Interface mutations in a nanobody designed against bacterial lysine--tRNA ligase

A loop aspartate, approached by both CDR1 and CDR3 of the starting nanobody, marks the site on the target, a bacterial lysine--tRNA ligase (the sequence may be one domain of it). All structures and outcomes here are computed predictions, untested by experiment.

Target: MELQFVESSMIQAFGYDEKTETLLVIFNSGKTYQYSEVPKETYEGLLASDSKGSYMRNFVIDCYPYVLMKKR

Starting nanobody: EVQLVESGGGVVQPGGSLRLSCAASGFTISGKGMYWYRQAAGIERELIASIYAGDRTTYADSVKGRFTISRDNSENTMYLQMNSLRAEDTGLYYCVKFTTTIDDSGDITEEEHWGQGTLVTVSS

Here is the predicted structure of the unmutated complex.
């Protein structure tokens, strides 16, 4: 998957794999979360949103199965 | 403030049905991951059903095909329909919400919110 780097108060980058429906999010803390079963529409909304943080809080965080990945 | 209140538990015979409710306050359940756990005496709490955004659901093998998780976003309430109940389904049933908070420094805090539980007893 290809990472999109952004300017946001919450996240540094995110990437999406349509075939696996996996959204990867790198938070400004450096922690990386992997969200599973994320529809493409949710990724496209994040991509298009004016506030990545607000979108994350409303439509991604606590909405899908996730794991915290060990990585910088 | 997140609060969860379960109801609908009771005594039923084997093969019977019950519908549990989980009334939520302090957040909007629409689109959020929510869970049912149960605990029989002397046993660790068992995750039995999950519902996520788009109403995607998962079930433990022990309940698959017999239990159905659902929600009514207009009533901010989650449900567990339990059919074909068995003695081993006896236990205390909890609804659960996990909340992830991320502050301006990027620090991440995870919290667990559990209801008080509703008792289901399956006996002849």
């Amino acid at each position: 998957m290809e990472l999109q780097f952004v300017e946001s108060s919450m996240i540094q980058a995110f990437g999406y794999d349509e075939k696996t429906e996996t959204l990867l999010v790198i938070f400004n803390s450096g922690k990386t979360y992997q969200y599973s079963e994320v529809p493409k529409e949710t990724y496209e909304g994040l991509l298009a949103s004016d506030s990545k943080g607000s979108y994350m809080r409303n439509f991604v965080i606590d909405c899908y199965p996730y794991v915290l990945m060990k990585k910088r | 403030e997140v609060q969860l209140v379960e109801s609908g538990g009771g005594v039923v015979q084997p093969g019977g049905s019950l519908r549990l409710s989980c009334a939520a306050s302090g957040f909007t359940i629409s689109g959020k991951g929510m869970y049912w756990y149960r605990q029989a005496a002397g046993i660790e709490r068992e995750l039995i059903a999950s519902i996520y955004a788009g109403d995607r659901t998962t079930y433990a093998d022990s309940v698959k095909g017999r239990f159905t998780i659902s929600r009514d976003n207009s009533e901010n309430t989650m449900y567990l329909q339990m059919n074909s109940l068995r003695a081993e389904d006896t236990g205390l049933y909890y609804c659960v919400k996990f909340t992830t908070t991320i502050d301006d420094s990027g620090d991440i805090t995870e919290e667990e919110h559990w209801g008080q539980g509703t008792l289901v007893t399956v006996s002849s």

Numbering is sequential along each chain rather than by an antibody scheme, and residues belong to the nanobody unless assigned to the target. At the start, Gly33, Lys97 and Thr100 bond to the aspartate, target Asp62. In CDR2, Tyr52 and Ala53 lie along the target's Cys63 to Pro65, and Arg56 pairs with its Glu21. In CDR3, Ile102 and Ile108 meet target Phe27. Each round mutates the template, meaning the best design so far.

Round 1. The CDR3 variant Phe98Arg, Glu110Ile is evaluated, and the predicted verdict is inconsequential. Position 98 only grazes target Asp62 with either side chain. Ile110 trades hydrogen bonds to the target's Tyr33 and Tyr66 for nonpolar contact with the latter, suggesting that those bonds are replaceable. The starting design remains the template.

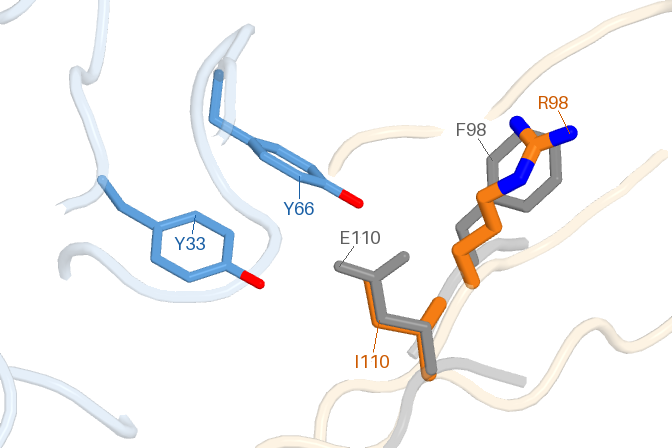
Glu110Ile and Phe98Arg are shown with target Tyr33 and Tyr66, with old side chains gray, new ones orange and target residues blue. The close-ups each come from a single predicted structure, whose polar contacts are dashed; some don't hold up in repeat predictions, and the text doesn't count them.

Round 2. By the model's reckoning, the Gly33Glu, Tyr52Arg, Lys97Leu variant is a far weaker binder than the template, which is kept. The variant cannot be placed reliably. Removing the Lys97 salt bridge to target Asp62 while adding a carboxylate nearby plausibly causes repulsion, and the ring that lay along the target's Cys63 to Pro65 is also gone.

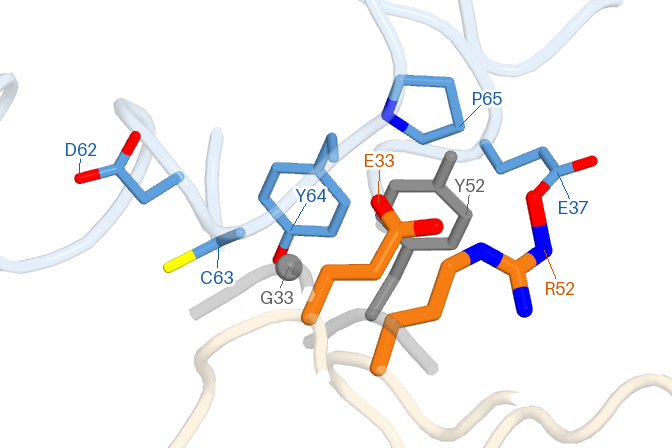
Tyr52Arg and Gly33Glu are shown with target Glu37 and Asp62 to Pro65.

Round 3. Relative to the template, Ala53Tyr with Asp107His and Ile108Tyr is expected to bind much worse, and is discarded. No dependable binding mode emerges. Ala53 had fitted against target Cys63 and Tyr64, and Ile108 against target Phe27, Lys31 and Tyr33, so either tyrosine may be too bulky.

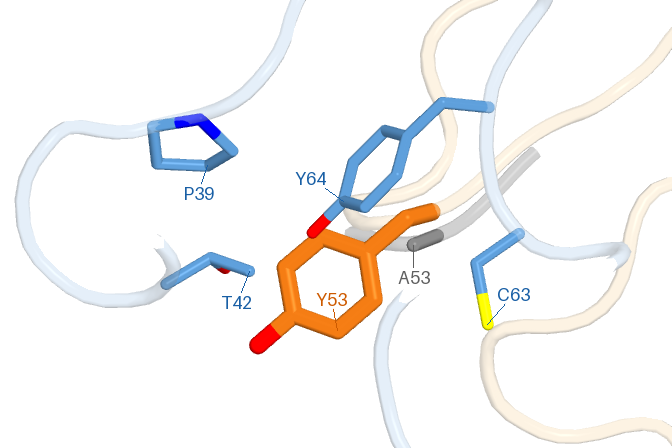
Ala53Tyr is shown with target Pro39, Thr42, Cys63 and Tyr64.

Round 4. Once Gly33Met, Phe98His and Ile102Trp are made, the modelled interaction is undermined, so the template stays. Met33 keeps the backbone bond to target Asp62 and spreads along that stretch to Tyr66, while Tyr52 loses target Cys63 and Tyr64, perhaps crowded out. Trp102 loses target Ile61, and Gly106 its bond to target Ser29.

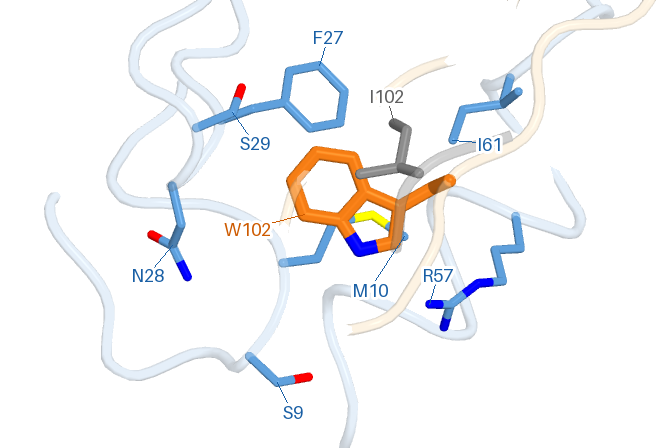
Ile102Trp is shown with target Met10, Phe27, Ser29 and Ile61.

Round 5. The computed outcome of Gly31Leu, Lys97Asn and Asp104Glu is a destabilized complex, and none is kept. Leu31 in CDR1 gains contact with target Phe59, and position 104 stays unengaged. Neutral Asn97 loses the salt bridge to target Asp62, the likeliest cause.

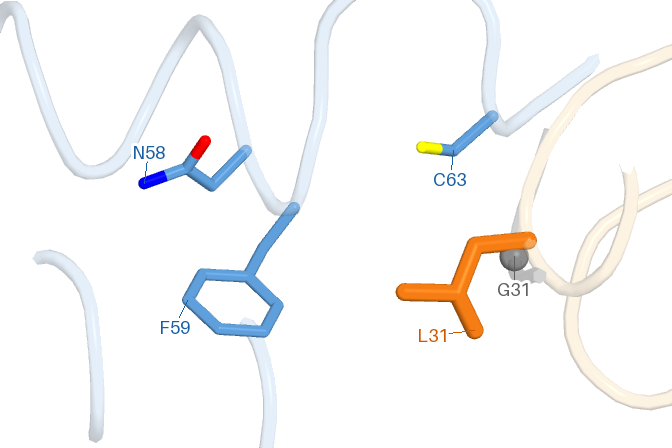
Gly31Leu is shown with target Asn58, Phe59 and Cys63.

Round 6. For Lys32Met, Asp104Ser and Ile108Leu, the predicted verdict is inconsequential, leaving the template in place. Met32 in CDR1 rests against target Cys63 but lacks lysine's hydrogen bonds to the backbone of target Arg57 and Ile61. Leu108 retains target Phe27 and Tyr33 but not Lys31. The contacts do not explain why these losses are tolerated.

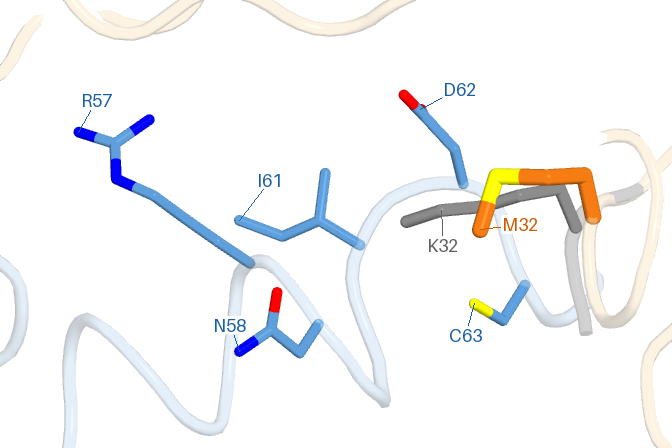
Lys32Met is shown with target Arg57, Ile61, Asp62 and Cys63.

Round 7. The model rates the Gly31Arg, Lys32Tyr, Phe98Leu variant a far weaker binder, and it is dropped. Its position on the target is uncertain. A rigid ring may not fit where flexible Lys32 reached the target backbone, although replacing the neighboring glycine could also distort CDR1.

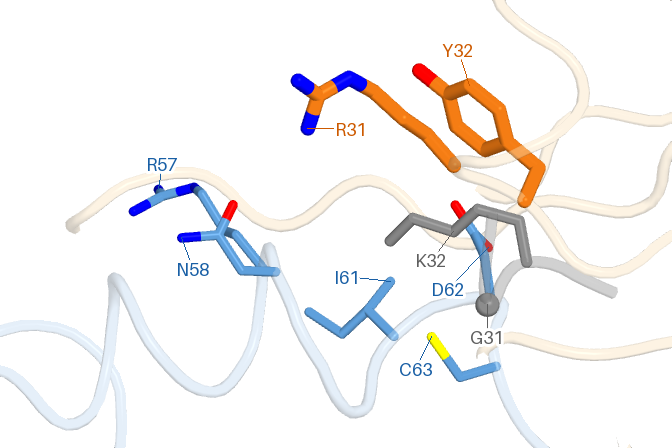
Lys32Tyr and Gly31Arg are shown with target Arg57, Asn58 and Ile61 to Cys63.

Round 8. Compared with the template, Lys32His with Gly33Trp and Ala53Glu is predicted to bind far worse, and is rejected. The model finds no convincing arrangement. Gly33 and Ala53 had bonded backbone to backbone with target Asp62 and Cys63, a close approach that large side chains may obstruct.

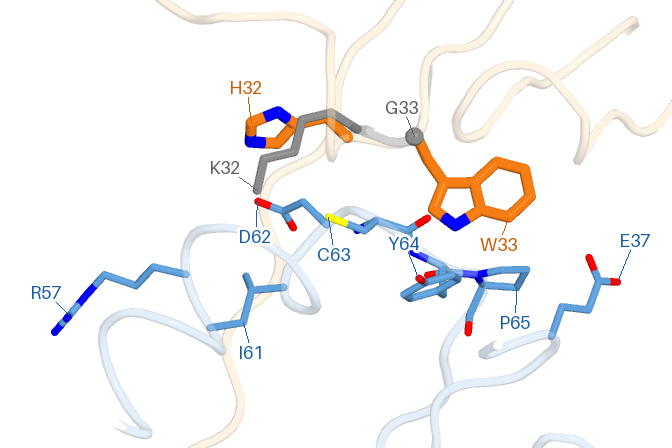
Lys32His and Gly33Trp are laid onto the earlier design's pose, with target Arg57 and Ile61 to Pro65.

Round 9. With Ala53Met, Thr99Asp and Asp104Asn in place, the predicted interaction is weakened, and the template stands. Met53 preserves alanine's contacts, but Asp99 in CDR3 brings a negative charge close to target Asp62. Lys32 loses its bonds to the target backbone, and Tyr52 loses target Cys63. Repulsion, crowding or both could be responsible.

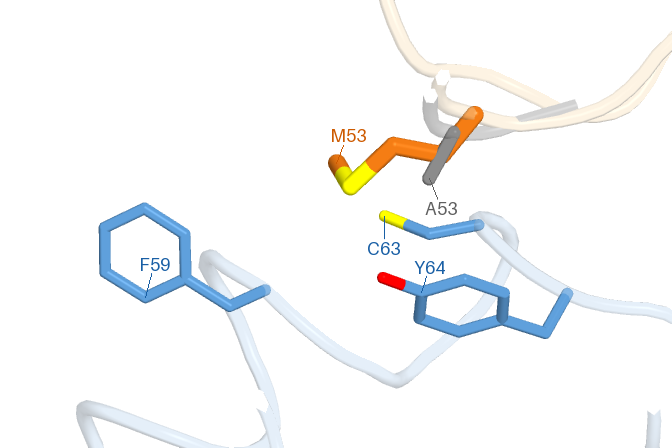
Ala53Met is shown with target Phe59, Cys63 and Tyr64.

Round 10. The modelled outcome of Tyr52Lys, Phe98Lys and Ile108Leu is a greatly destabilized complex, which is not pursued. The new contacts cannot be read with confidence. Since Leu108 and a positive charge at 98 were tolerated earlier, suspicion falls on losing the Tyr52 ring from the target's Cys63 to Pro65.

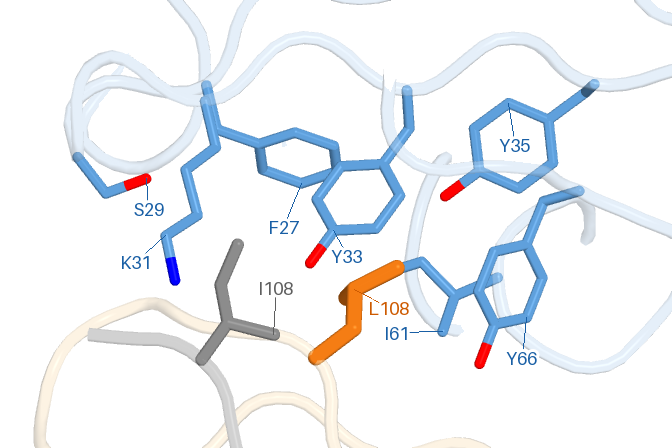
Ile108Leu is shown with target Phe27, Lys31 and Tyr33.

Round 11. The Lys32Arg, Gly33Ala, Ile102Val variant is evaluated, and the predicted verdict is beneficial. Arg32 keeps the bonds to the backbone of target Arg57 and Ile61, a role suited to its broad guanidinium group. Ala33 keeps the backbone bond to target Asp62. Val102 stays on target Met10 and Phe27, leaves Ile61 and gains a backbone hydrogen bond to target Arg57. No mutation can be credited alone, and all three enter the template.

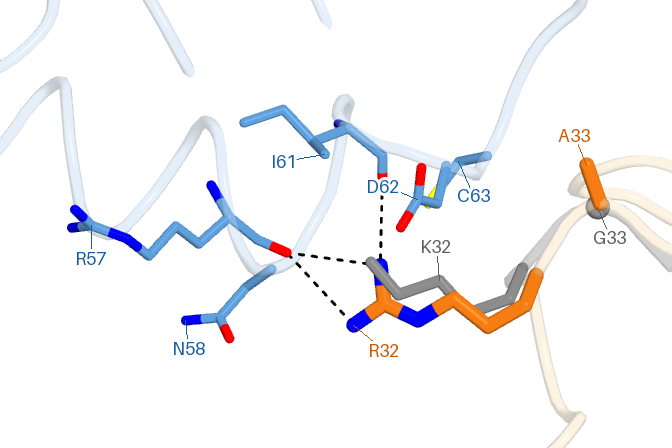
Lys32Arg and Gly33Ala are shown with target Arg57 and Ile61 to Cys63.

Round 12. By the model's reckoning, the Tyr52Trp, Phe98Asn, Asp103Ser variant is a weaker binder than the new template, and is set aside. Trp52 keeps target Tyr64 and Pro65 but exchanges target Cys63 for Glu37, so the larger ring may sit less snugly. Positions 98 and 103 have at most glancing contacts before and after.

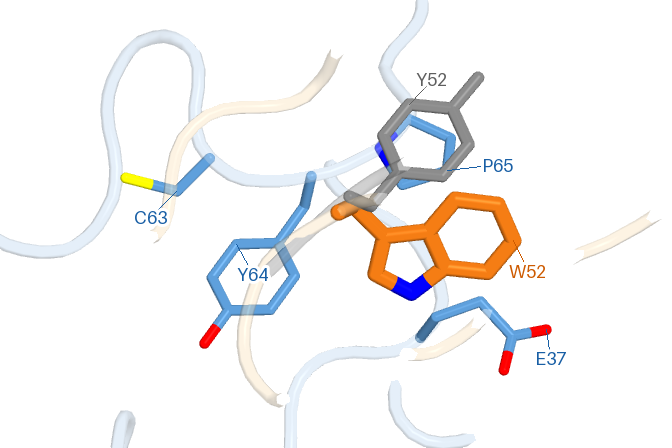
Tyr52Trp is shown with target Glu37 and Cys63 to Pro65.

Round 13. Relative to the template, Asp103Thr with Ile108Val is expected to bind better, and both are carried forward. Thr103 only skims target Met10 and Arg57, and Val108 keeps isoleucine's partners. The gains lie nearby: Thr100 meets target Tyr33, Val102 reaches target Ile61, and Asp104 forms a backbone hydrogen bond to target Ser9. CDR3 apparently settles closer.

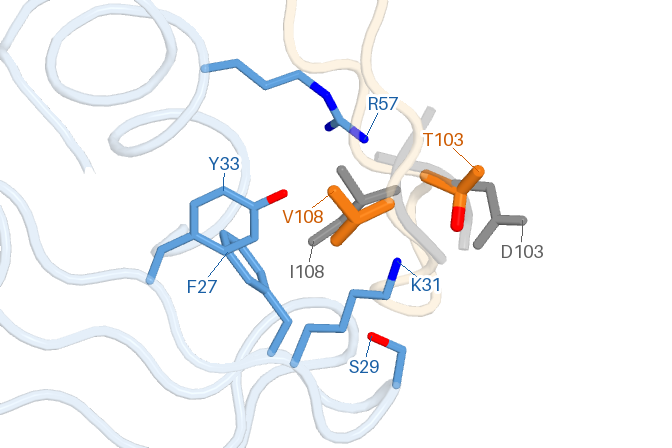
Ile108Val and Asp103Thr are shown with target Phe27, Lys31, Tyr33 and Arg57.

Round 14. Once Arg32Val, Arg56Gln and Val102Leu are made, the computed interaction is severely undermined, and the template is retained. Val32 cannot supply arginine's bonds to the target backbone, and Gln56 loses the salt bridge to target Glu21 and the bond to target Glu37. Leu102 keeps valine's contacts, although Thr100, Asp104 and Val108 shed some of theirs. The missing arginines seem the likelier cause.

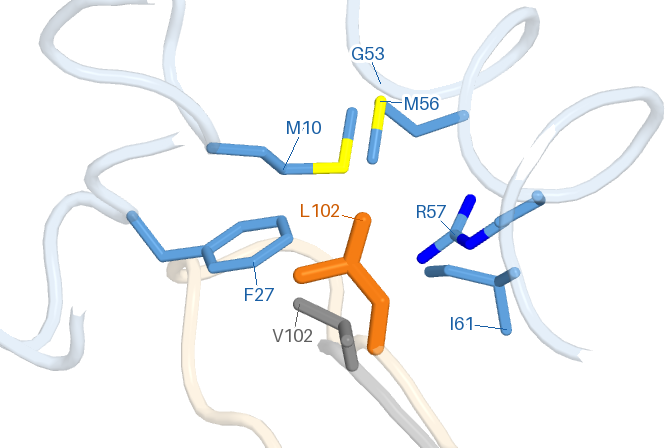
Val102Leu is shown with target Met10, Phe27, Arg57 and Ile61.

Round 15. The predicted outcome of Arg32Lys and Asp107Thr is a less stable complex, so neither is adopted. Lys32 touches target Asp62 but here misses the backbone of target Arg57 and Ile61, and Thr100 loses target Tyr33 and Ile61. A new salt bridge from Arg56 to target Glu37 evidently does not compensate. Position 107 still just brushes target Ser29.

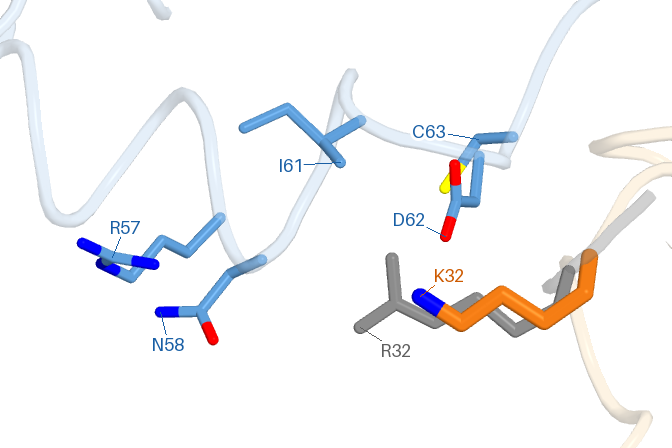
Arg32Lys is shown with target Arg57, Ile61 and Asp62.

Round 16. For Arg32Trp, Ala33Tyr and Arg56His, the computed verdict is strongly detrimental, and the template is unchanged. No trustworthy complex is obtained. The aromatic rings probably crowd CDR1 against the target's Asp62 loop, while shorter, mostly neutral histidine is a poor substitute opposite target Glu21.

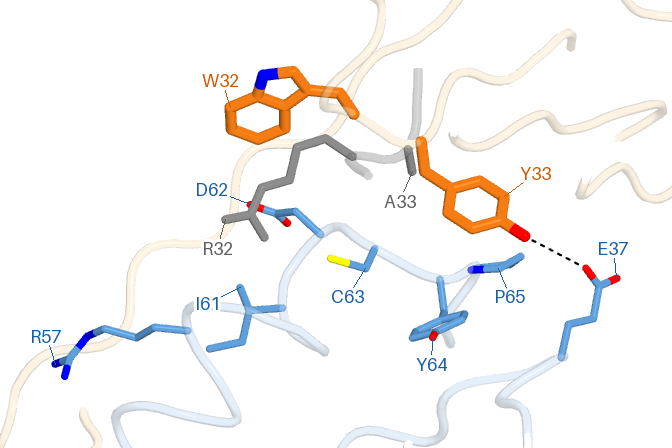
Ala33Tyr and Arg32Trp are shown with target Arg57 and Ile61 to Pro65.

Round 17. The model judges the Gly31Asn, Asp107Thr variant about as good a binder as the template, which stays. Both positions remain marginal, 31 beside target Asp62 and Cys63, and 107 beside target Ser29. Tolerance of Thr107 here points to Arg32Lys as the liability in round 15.

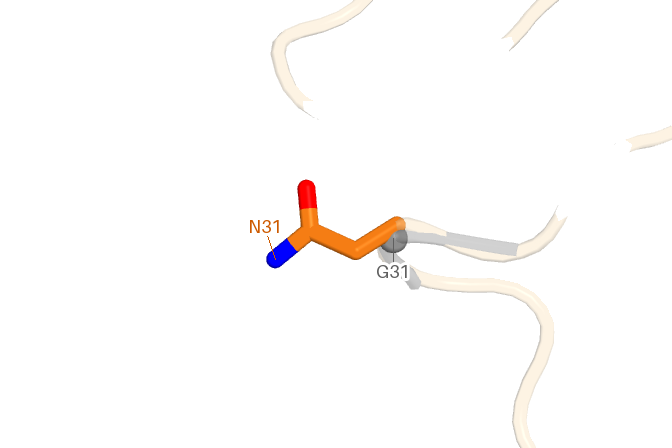
Gly31Asn is shown with no target residue close enough to be drawn.

Round 18. Against the template, Thr58Arg with Phe98Leu and Asp107Ser is predicted to bind better, and all three are adopted. Where Thr58 in CDR2 had no lasting contact, Arg58 forms a salt bridge with target Glu37 and leans on target Pro65. Tyr52 gains contact with target Cys63, and Gly106 a backbone bond with target Ser29. Leu98 and Ser107 remain peripheral, making Arg58 the probable, though not isolated, contributor.

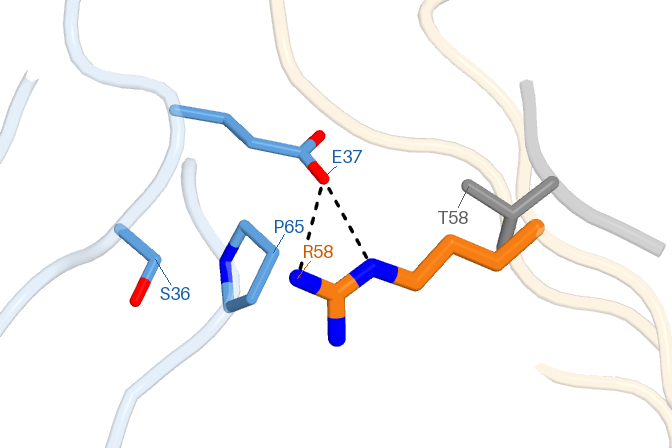
Thr58Arg is shown with target Ser36, Glu37 and Pro65.

Round 19. After Arg32Lys, Arg58Thr and Leu98Arg, the modelled interaction is weakened, and the template holds. Lys32 keeps arginine's contacts this time, and position 98 stays marginal. Thr58 gives up target Glu37 and Pro65, which supports the inferred value of Arg58.

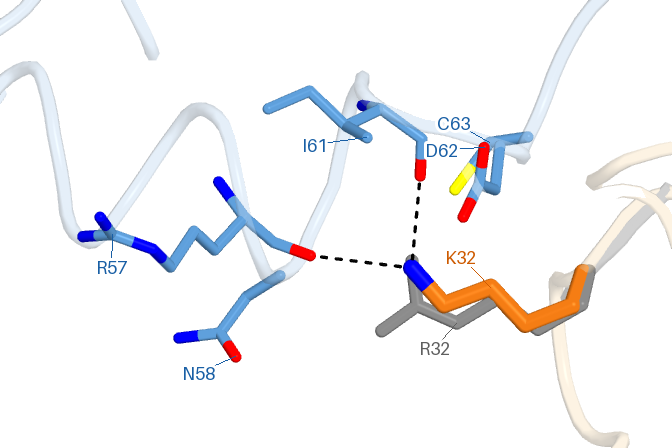
Arg32Lys is shown with target Arg57, Asn58 and Ile61 to Cys63.

The best design overall is that of round 18, which has a confidently modelled interface and is predicted to bind far better than the start. It carries Lys32Arg, Gly33Ala, Thr58Arg, Phe98Leu, Ile102Val, Asp103Thr, Asp107Ser and Ile108Val.

Final nanobody: EVQLVESGGGVVQPGGSLRLSCAASGFTISGRAMYWYRQAAGIERELIASIYAGDRTRYADSVKGRFTISRDNSENTMYLQMNSLRAEDTGLYYCVKLTTTVTDSGSVTEEEHWGQGTLVTVSS

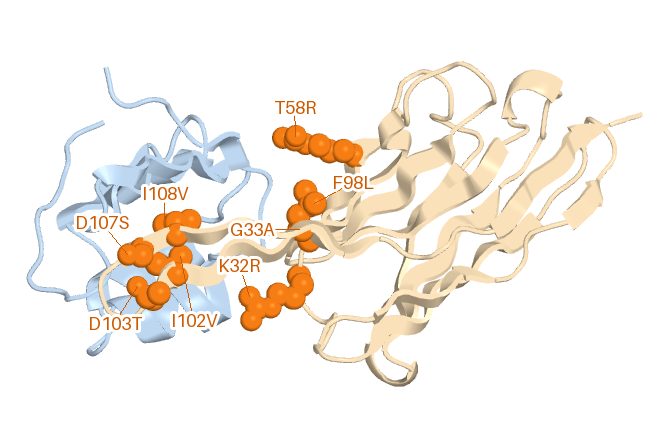
The final complex is shown with the target pale blue, the nanobody pale orange and side chains that differ from the start as orange spheres.

Because mutations came in groups, preferences at single positions are inferences. The predictions favor a binder that fits closely around the target's Asp62 loop, with Lys97 and Thr100 bonding to the aspartate, small residues at 33 and 53 pairing with the target backbone, and tyrosine at 52. They favor arginine at 32 for the backbone of target Arg57 and Ile61, and at 56 and 58 for target Glu21 and Glu37. Around target Phe27, compact valines at 102 and 108 accompany the best predicted fit, in which Asp104 also pairs with target Arg57. Positions 98, 107 and 110 appear more permissive. The predictions disfavor bulk at 33 and 53, aromatic rings at 32, added negative charge near target Asp62, and loss of the positive charges that face the target's carboxylates.